An arginine on one of the target's helices was the landmark of this site, hydrogen-bonding to the backbone near the C-terminus of the starting binder. Around it lay a partly hydrophobic helical face, a short stretch of strand and a mostly polar loop. The target was a YCII-related domain-containing protein from Agaricomycetes, possibly a single domain of it, and the binder was a 67-residue minibinder. Nothing was measured at the bench: all structures and effects on binding were computed.

Target sequence: MVERAPRIGHLRLSSLSPTMPHLFVVYLPDYTDAEAFQRRLSVRQAHLEKAHQNSKIKVGGAMLTPESIESPTAEKKMIGSMMIVEAESLEEVKQLVETDIYYTANVWDKEKLVIAPFLSPKPF

Starting binder: QTFRERYDELENNPKATPLDFLALAKDIRRAVKEQEERKAAGKPTPYTDAQVEEIVRVYAAAVLQMV

A model of the two together, with the target as the first chain:
């Protein structure tokens, strides 16, 4: 073997770089205009079809107001999305976010989003 | 038709949209609010405690269809 590493037989290993993926937390508040929630619902199916195809999204869901959990039947008011994403780089995560229909249809507030590398002491 | 039956019908309908689940969620909240008001006033209520617990589970499921 010419230079290194594990796997399946006689792979040309010089073309493979072993990189360790990183985790990123992604905080995606929605716009607060009166139509924002209607936009979110109108494009939800397309958003979820893309998200279900991407195994790198380890956690995903809607953020709620604190009032949403004051009782079992409190109105659930969605204020954005949160994801934990496995990726090789911050740029990869930015592209995932910016190509999502929630971004392009102005559901997520483009001025408030936060993407940061993330360390988890517990596996998930 | 119960809220559970309505939910199941929507869940099995490929044409159902998140707005259908929103409407179900709103109807549930209205029914539970009326139940609570009647109970506080000492009036007969349309649901037993066990039925309210099931209605609450349907509400949670309907909300998840919008997430």
């Amino acid at each position: 073997m010419v230079e290194r590493a594990p796997r399946i037989g006689h792979l040309r290993l010089s073309s493979l770089s072993p990189t360790m993926p990183h985790l990123f937390v992604v905080y995606l508040p929605d716009y607060t205009d009166a139509e924002a929630f209607q936009r979110r619902l109108s494009v939800r199916q397309a958003h979820l079809e893309k998200a279900h195809q991407n195994s790198k999204i380890k956690v995903g869901g809607a953020m709620l107001t604190p009032e949403s959990i004051e009782s079992p039947t409190a109105e659930k008011k969605m204020i954005g999305s949160m994801m934990i994403v496995e990726a090789e780089s911050l740029e990869e995560v930015k592209q995932l976010v910016e190509t999502d229909i929630y971004y392009t249809a102005n559901v997520w507030d483009k001025e408030k989003l936060v993407i940061a590398p993330f360390l988890s002491p517990k596996p998930f | 038709q119960t809220f559970r039956e309505r939910y199941d019908e929507l869940e099995n309908n490929p044409k159902a949209t998140p707005l259908d689940f929103l409407a179900l969620a709103k109807d549930i909240r209205r029914a539970v609010k009326e139940q609570e008001e009647r109970k506080a006033a000492g009036k007969p209520t349309p649901y037993t405690d066990a039925q309210v617990e099931e209605i609450v589970r349907v509400y949670a499921a309907a909300v998840l269809q919008m997430v």

From the binder's helix 2, P18 and L22 lay against target F37, L41 and R44, while R29 and V32 met the target loop at T73 and E75. From helix 3, V56, Y59 and V63 lined the same loop between P72 and K76. The backbones of binder Q65 and M66 bonded to the arginine, R44, and the terminal V67 rested on target G61, A62 and M78. Each round mutated the best design so far, called the parent, and was compared with it.

Round 1, V67L, gave a predicted loss. The leucine at the binder's tip kept target M78 and gained a backbone hydrogen bond to R44, but left the strand residues G61 and A62. The shorter valine probably fitted better against the strand, and it was retained.

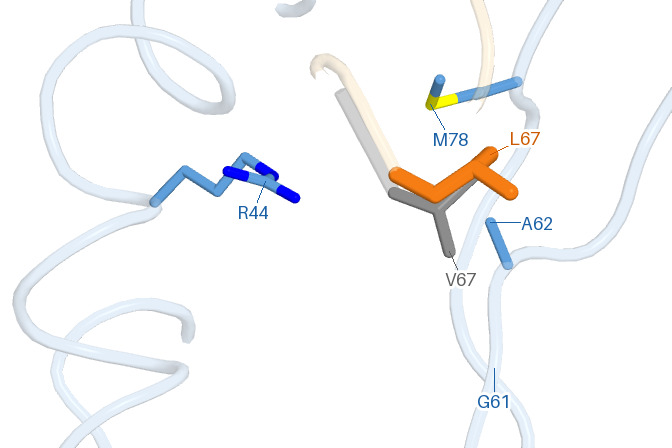
V67L beside target R44, G61, A62 and M78, with the old side chain in gray, the new one in orange and target residues in blue. In every panel, a dashed line is a polar contact in that particular model; the text follows the consensus of the predictions, so the two can differ.

In round 2, R29M was predicted to be neutral, and the parent stood. Methionine still lay against target E75 but could not make arginine's hydrogen bond to the T73 backbone. Binder Y59 also lost its contact with T73 and its bond to the A74 backbone, while binder E36 gained a hydrogen bond to T73 that may have compensated.

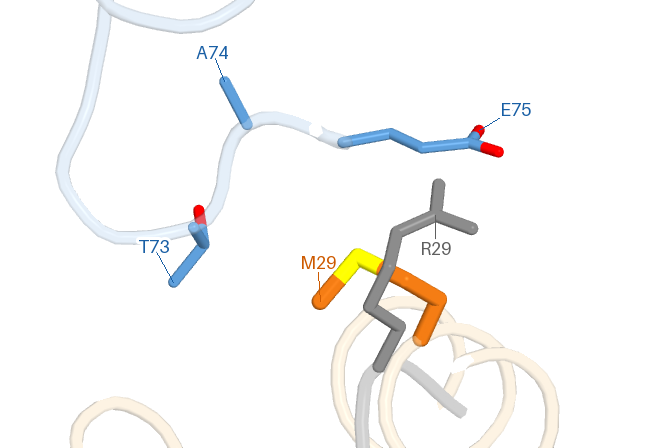
R29M with target T73, A74 and E75.

R29K, in round 3, came out far behind in the prediction. The variant could not be placed reliably on the target, so there were no new contacts to inspect. Lysine kept the charge that methionine had removed, which suggested that positive charge alone was not what this helix 2 position needed.

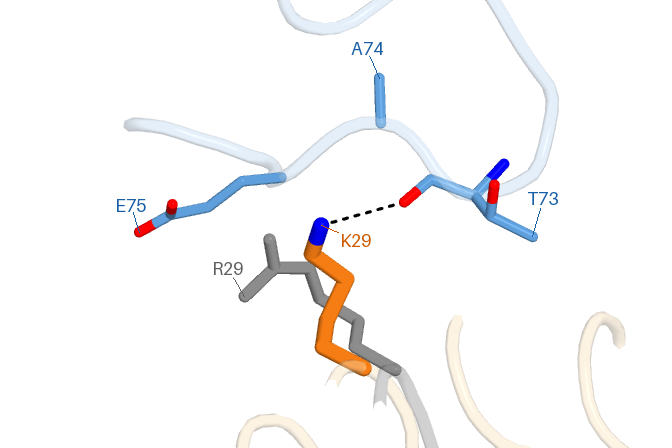
R29K with target T73, A74 and E75.

Round 4 tried Y59A, and predicted binding was greatly reduced. In the parent, this helix 3 tyrosine lay against target T73 and K76 and hydrogen-bonded to the A74 backbone. Alanine offered neither a broad ring nor a hydroxyl, and the modelled complex became uncertain.

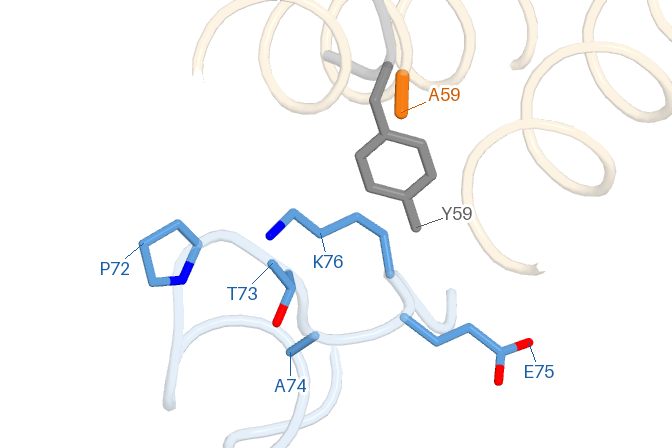
Y59A facing the target loop from P72 to K76.

Y59S followed in round 5 and scored far below the parent, again without a dependable binding geometry. Serine has a hydroxyl, but holds it close to the helix. Engaging the target loop probably took the reach and flat surface of the tyrosine ring.

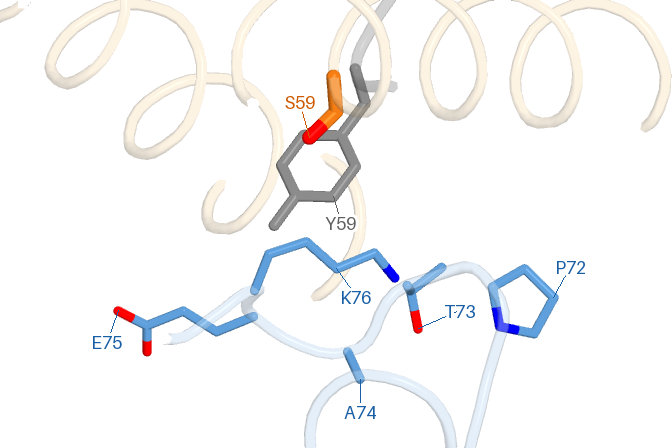
Y59S facing target P72, T73, A74, E75 and K76.

In round 6, L22T was predicted to be deleterious. Leucine on helix 2 had covered target F37, whereas threonine only grazed L41. Binder M66 also lost target L41, and binder V67 lost M78. A smaller, more polar side chain seemed a poor partner for the phenyl ring and may have shifted how the binder's C-terminus sat.

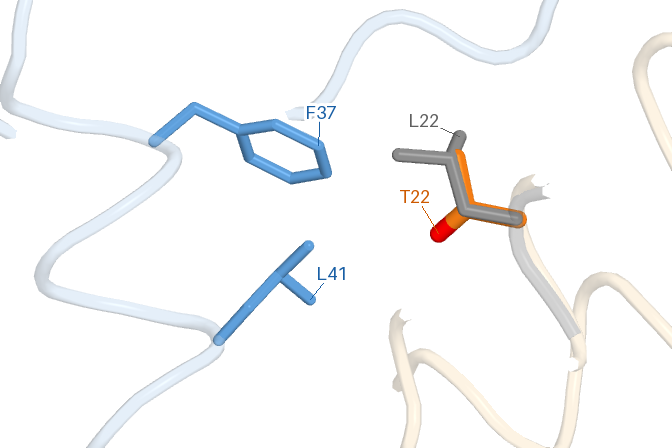
L22T near target F37 and L41.

Q65D, in round 7, left predicted binding essentially unchanged and was not kept. This helix 3 position bonded to target R44 through its backbone, which aspartate did as glutamine had. Binder V67 added a backbone bond to R44, but neither that nor the new negative charge brought a clear advantage.

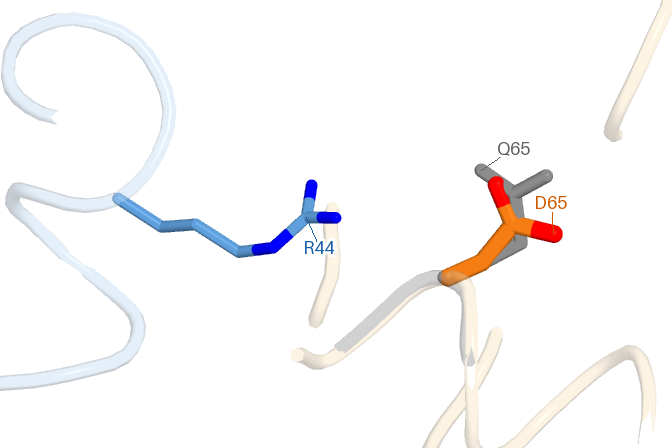
Q65D beside target R44.

Round 8, P18E, gave a predicted gain and became the parent. Glutamate on helix 2 preserved proline's contacts with target L41 and R44, formed a salt bridge with R44, and both touched and hydrogen-bonded to Q45. The backbone of binder V67 also bonded to R44. Glutamate plausibly suited this spot because its methylene groups could lie along the leucine while its carboxylate reached the polar side chains.

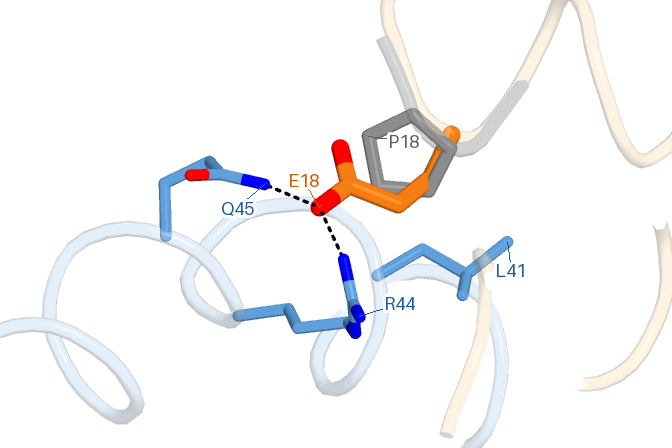
P18E with target L41, R44 and Q45.

With M66D in round 9, the prediction showed a large loss. Methionine, at the end of helix 3, had leaned on target L41 while its backbone bonded to R44; the aspartate variant found no well-defined placement. Putting a carboxylate against leucine was probably costly, even with an arginine nearby.

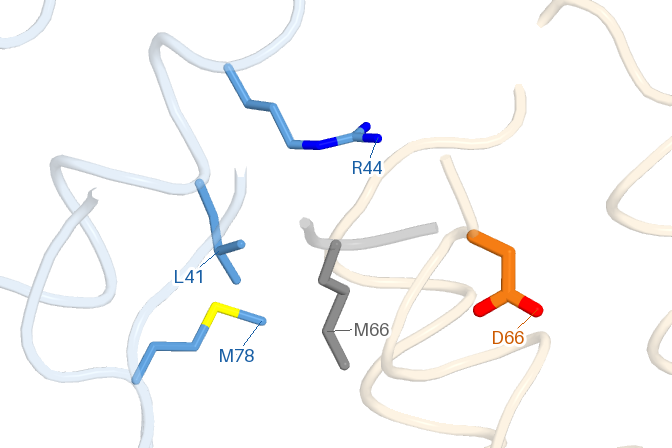
M66D laid onto the parent's pose, with target L41, R44 and M78.

Round 10 combined E18D+R29S, which scored far below the parent. Binder E18 had engaged target L41, R44 and Q45, and R29 had rested on T73 and E75, but the double mutant yielded no trustworthy complex. Both side chains became shorter and may have fallen short of their partners, though the loss could not be assigned to either one.

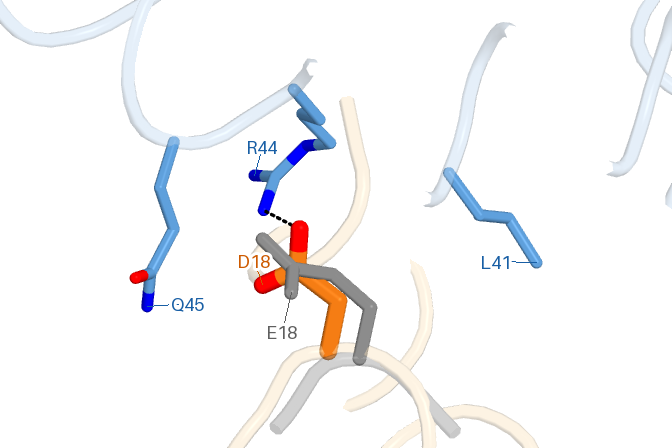
E18D with target L41, R44 and Q45.

In round 11, E18R was predicted to be strongly deleterious. The mutation replaced the acidic partner of target R44 with another positive charge, and the binder's position was left unresolved. Loss of the salt bridge, compounded by repulsion, was a likely cause.

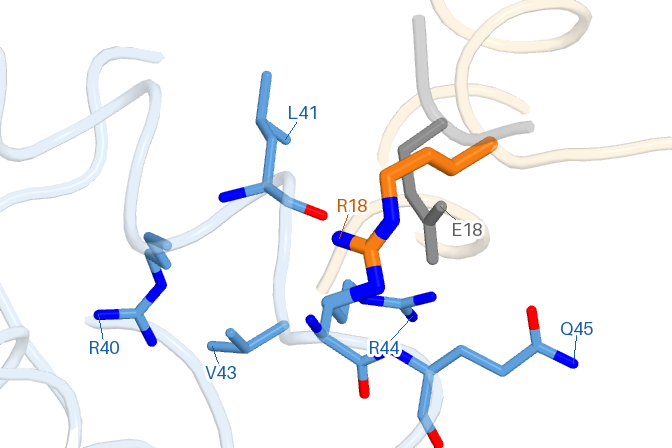
E18R among target R40, L41, V43, R44 and Q45.

M66L, in round 12, came out about level in the prediction, so methionine stayed. Leucine kept both the contact with target L41 and the backbone bond to R44, although binder V67 lost its own bond to R44. Set beside M66D, this suggested that position 66 needed hydrophobic bulk more than methionine in particular.

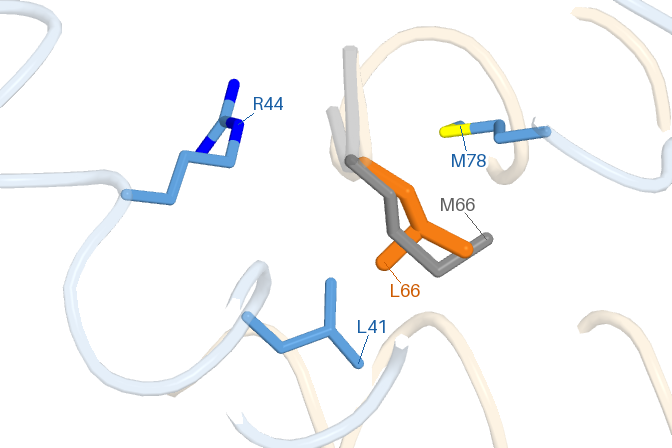
M66L with target L41, R44 and M78.

Round 13 repeated Y59S, now in the parent carrying E18, and predicted binding was again sharply reduced. With the tyrosine gone from target T73, A74 and K76, no reliable arrangement emerged. The salt bridge on the target helix apparently could not replace the hold on the loop.

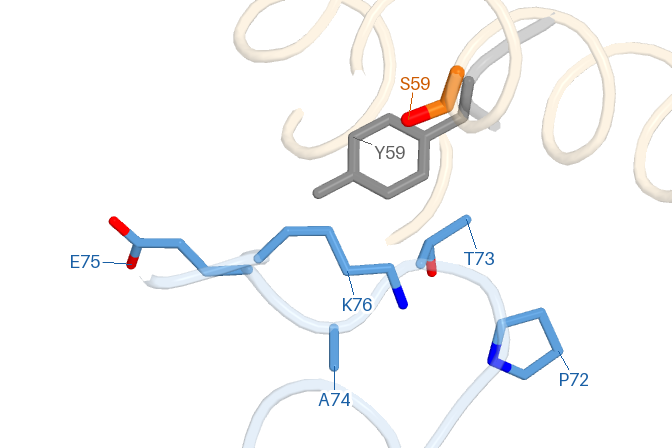
Y59S laid onto the parent's pose, with target residues P72 to K76.

In round 14, L19N came out ahead in the prediction and was carried forward. Leucine on helix 2 had only brushed target Q38 and L41, whereas asparagine hydrogen-bonded to Q38. The likely benefit was the exchange of an underused hydrophobic group for an amide with a polar partner.

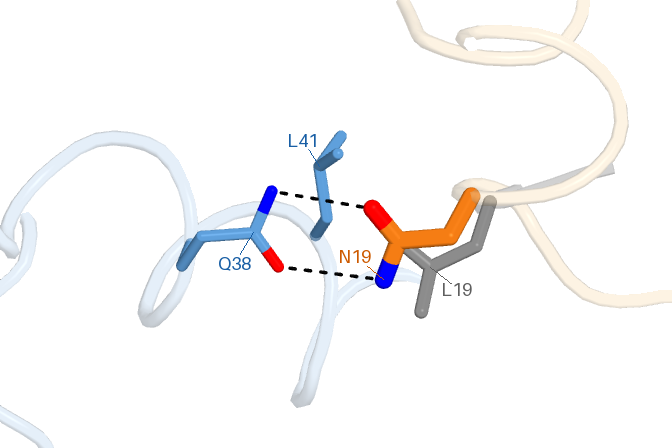
L19N near target Q38 and L41.

V63N+Q65N, in round 15, was predicted to be beneficial, and both helix 3 mutations entered the parent. N63 lay against target K76 as valine had, and N65 kept the backbone bond to R44. Binder Y59 gained packing against target A74. These small differences did not clearly explain the gain, and neither mutation was tested alone.

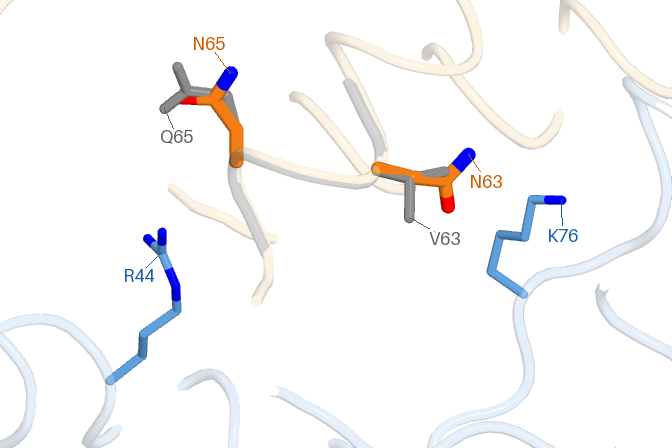
V63N+Q65N with target R44 and K76.

Round 16, E18L, produced a large predicted loss. Leucine still contacted target L41 and R44, but the salt bridge to R44 and the hydrogen bond to Q45 were gone. Elsewhere, binder N19 lost its bond to Q38, L22 left F37 and Y59 left K76. Packing alone thus seemed no substitute for the carboxylate, which may also have helped seat the rest of the interface.

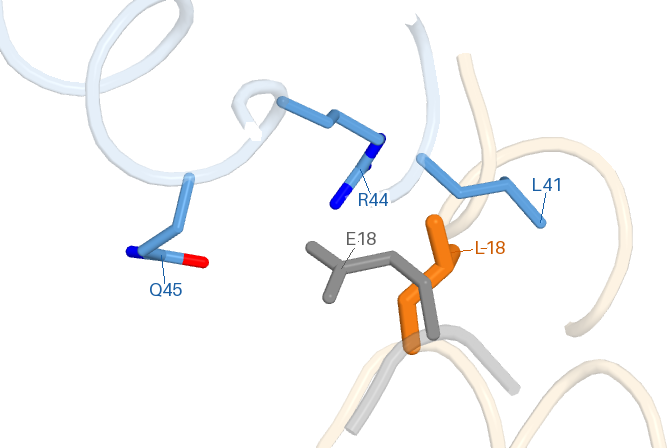
E18L with target L41, R44 and Q45.

In round 17, R29N scored far below the parent. Arginine was by then contacting only target E75, yet the asparagine variant could not be placed with any certainty. The shorter side chain may have failed to reach the loop, but length could not account for the earlier lysine result, and the contacts left this position's sensitivity largely unexplained.

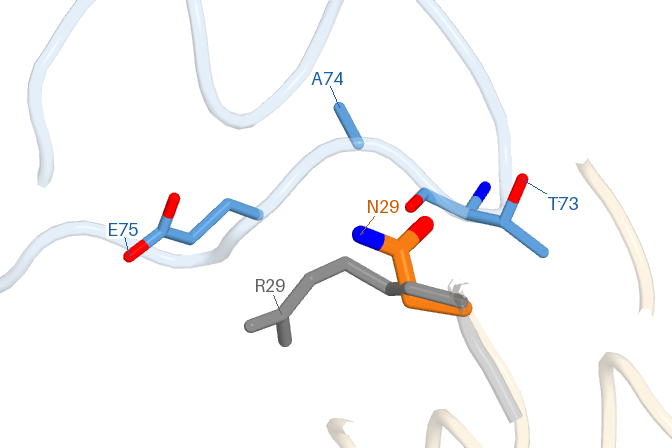
R29N laid onto the parent's pose, with target T73, A74 and E75.

V67A, in round 18, reduced predicted binding. Alanine kept the backbone bond to target R44 but no longer reached G61 and A62. Binder L64 gained a backbone bond to R44, while Y59 lost target K76. A larger and a smaller residue had now each lost the strand contact, pointing to a preference for valine's size and shape.

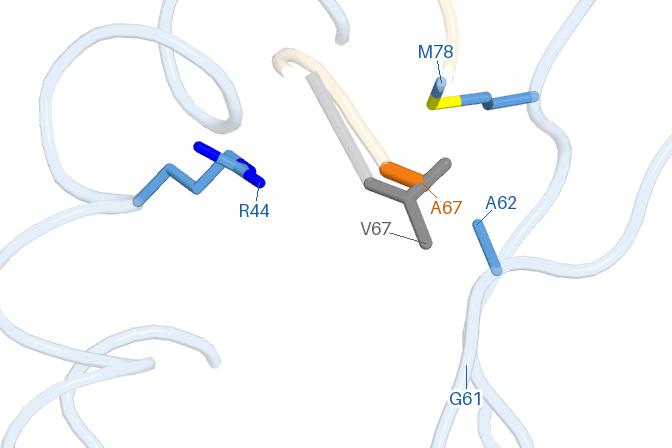
V67A beside target R44, G61, A62 and M78.

The best design overall was the parent established in round 15, carrying P18E+L19N+V63N+Q65N. It came out far ahead of the starting binder in the prediction, and its interface was modelled with confidence.

Final binder: QTFRERYDELENNPKATENDFLALAKDIRRAVKEQEERKAAGKPTPYTDAQVEEIVRVYAAANLNMV

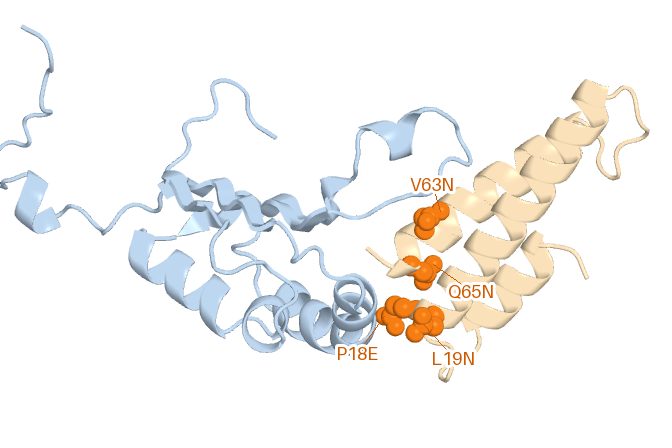
The whole final complex, with the target in pale blue, the binder in pale orange and the side chains that differ from the start as orange spheres.

On the target helix, the predictions favored polar partners arranged around hydrophobic packing. Binder position 18 did best as glutamate, pairing with target R44 and Q45, and position 19 as asparagine, bonding to Q38. Leucine at binder position 22 covered target F37, and either methionine or leucine at 66 covered L41. The backbone of binder residues 65 to 67 also engaged R44, with some freedom of side chain at 65, while valine at 67 fitted the target strand at G61 and A62.

On the target loop, the predictions favored tyrosine at binder position 59, lying along P72, T73, A74 and K76 and bonding to the A74 backbone. Arginine at 29 met target E75, with methionine the only tolerated replacement among those tried. Asparagine was accommodated at 63, and binder V32 and V56 touched the loop but were never varied. The changes to avoid, by these predictions, were a positive or purely hydrophobic residue in place of E18, a small polar or acidic residue at the hydrophobic positions 22 and 66, lysine or asparagine at 29, a small side chain at 59, and a step up or down in size from valine at 67.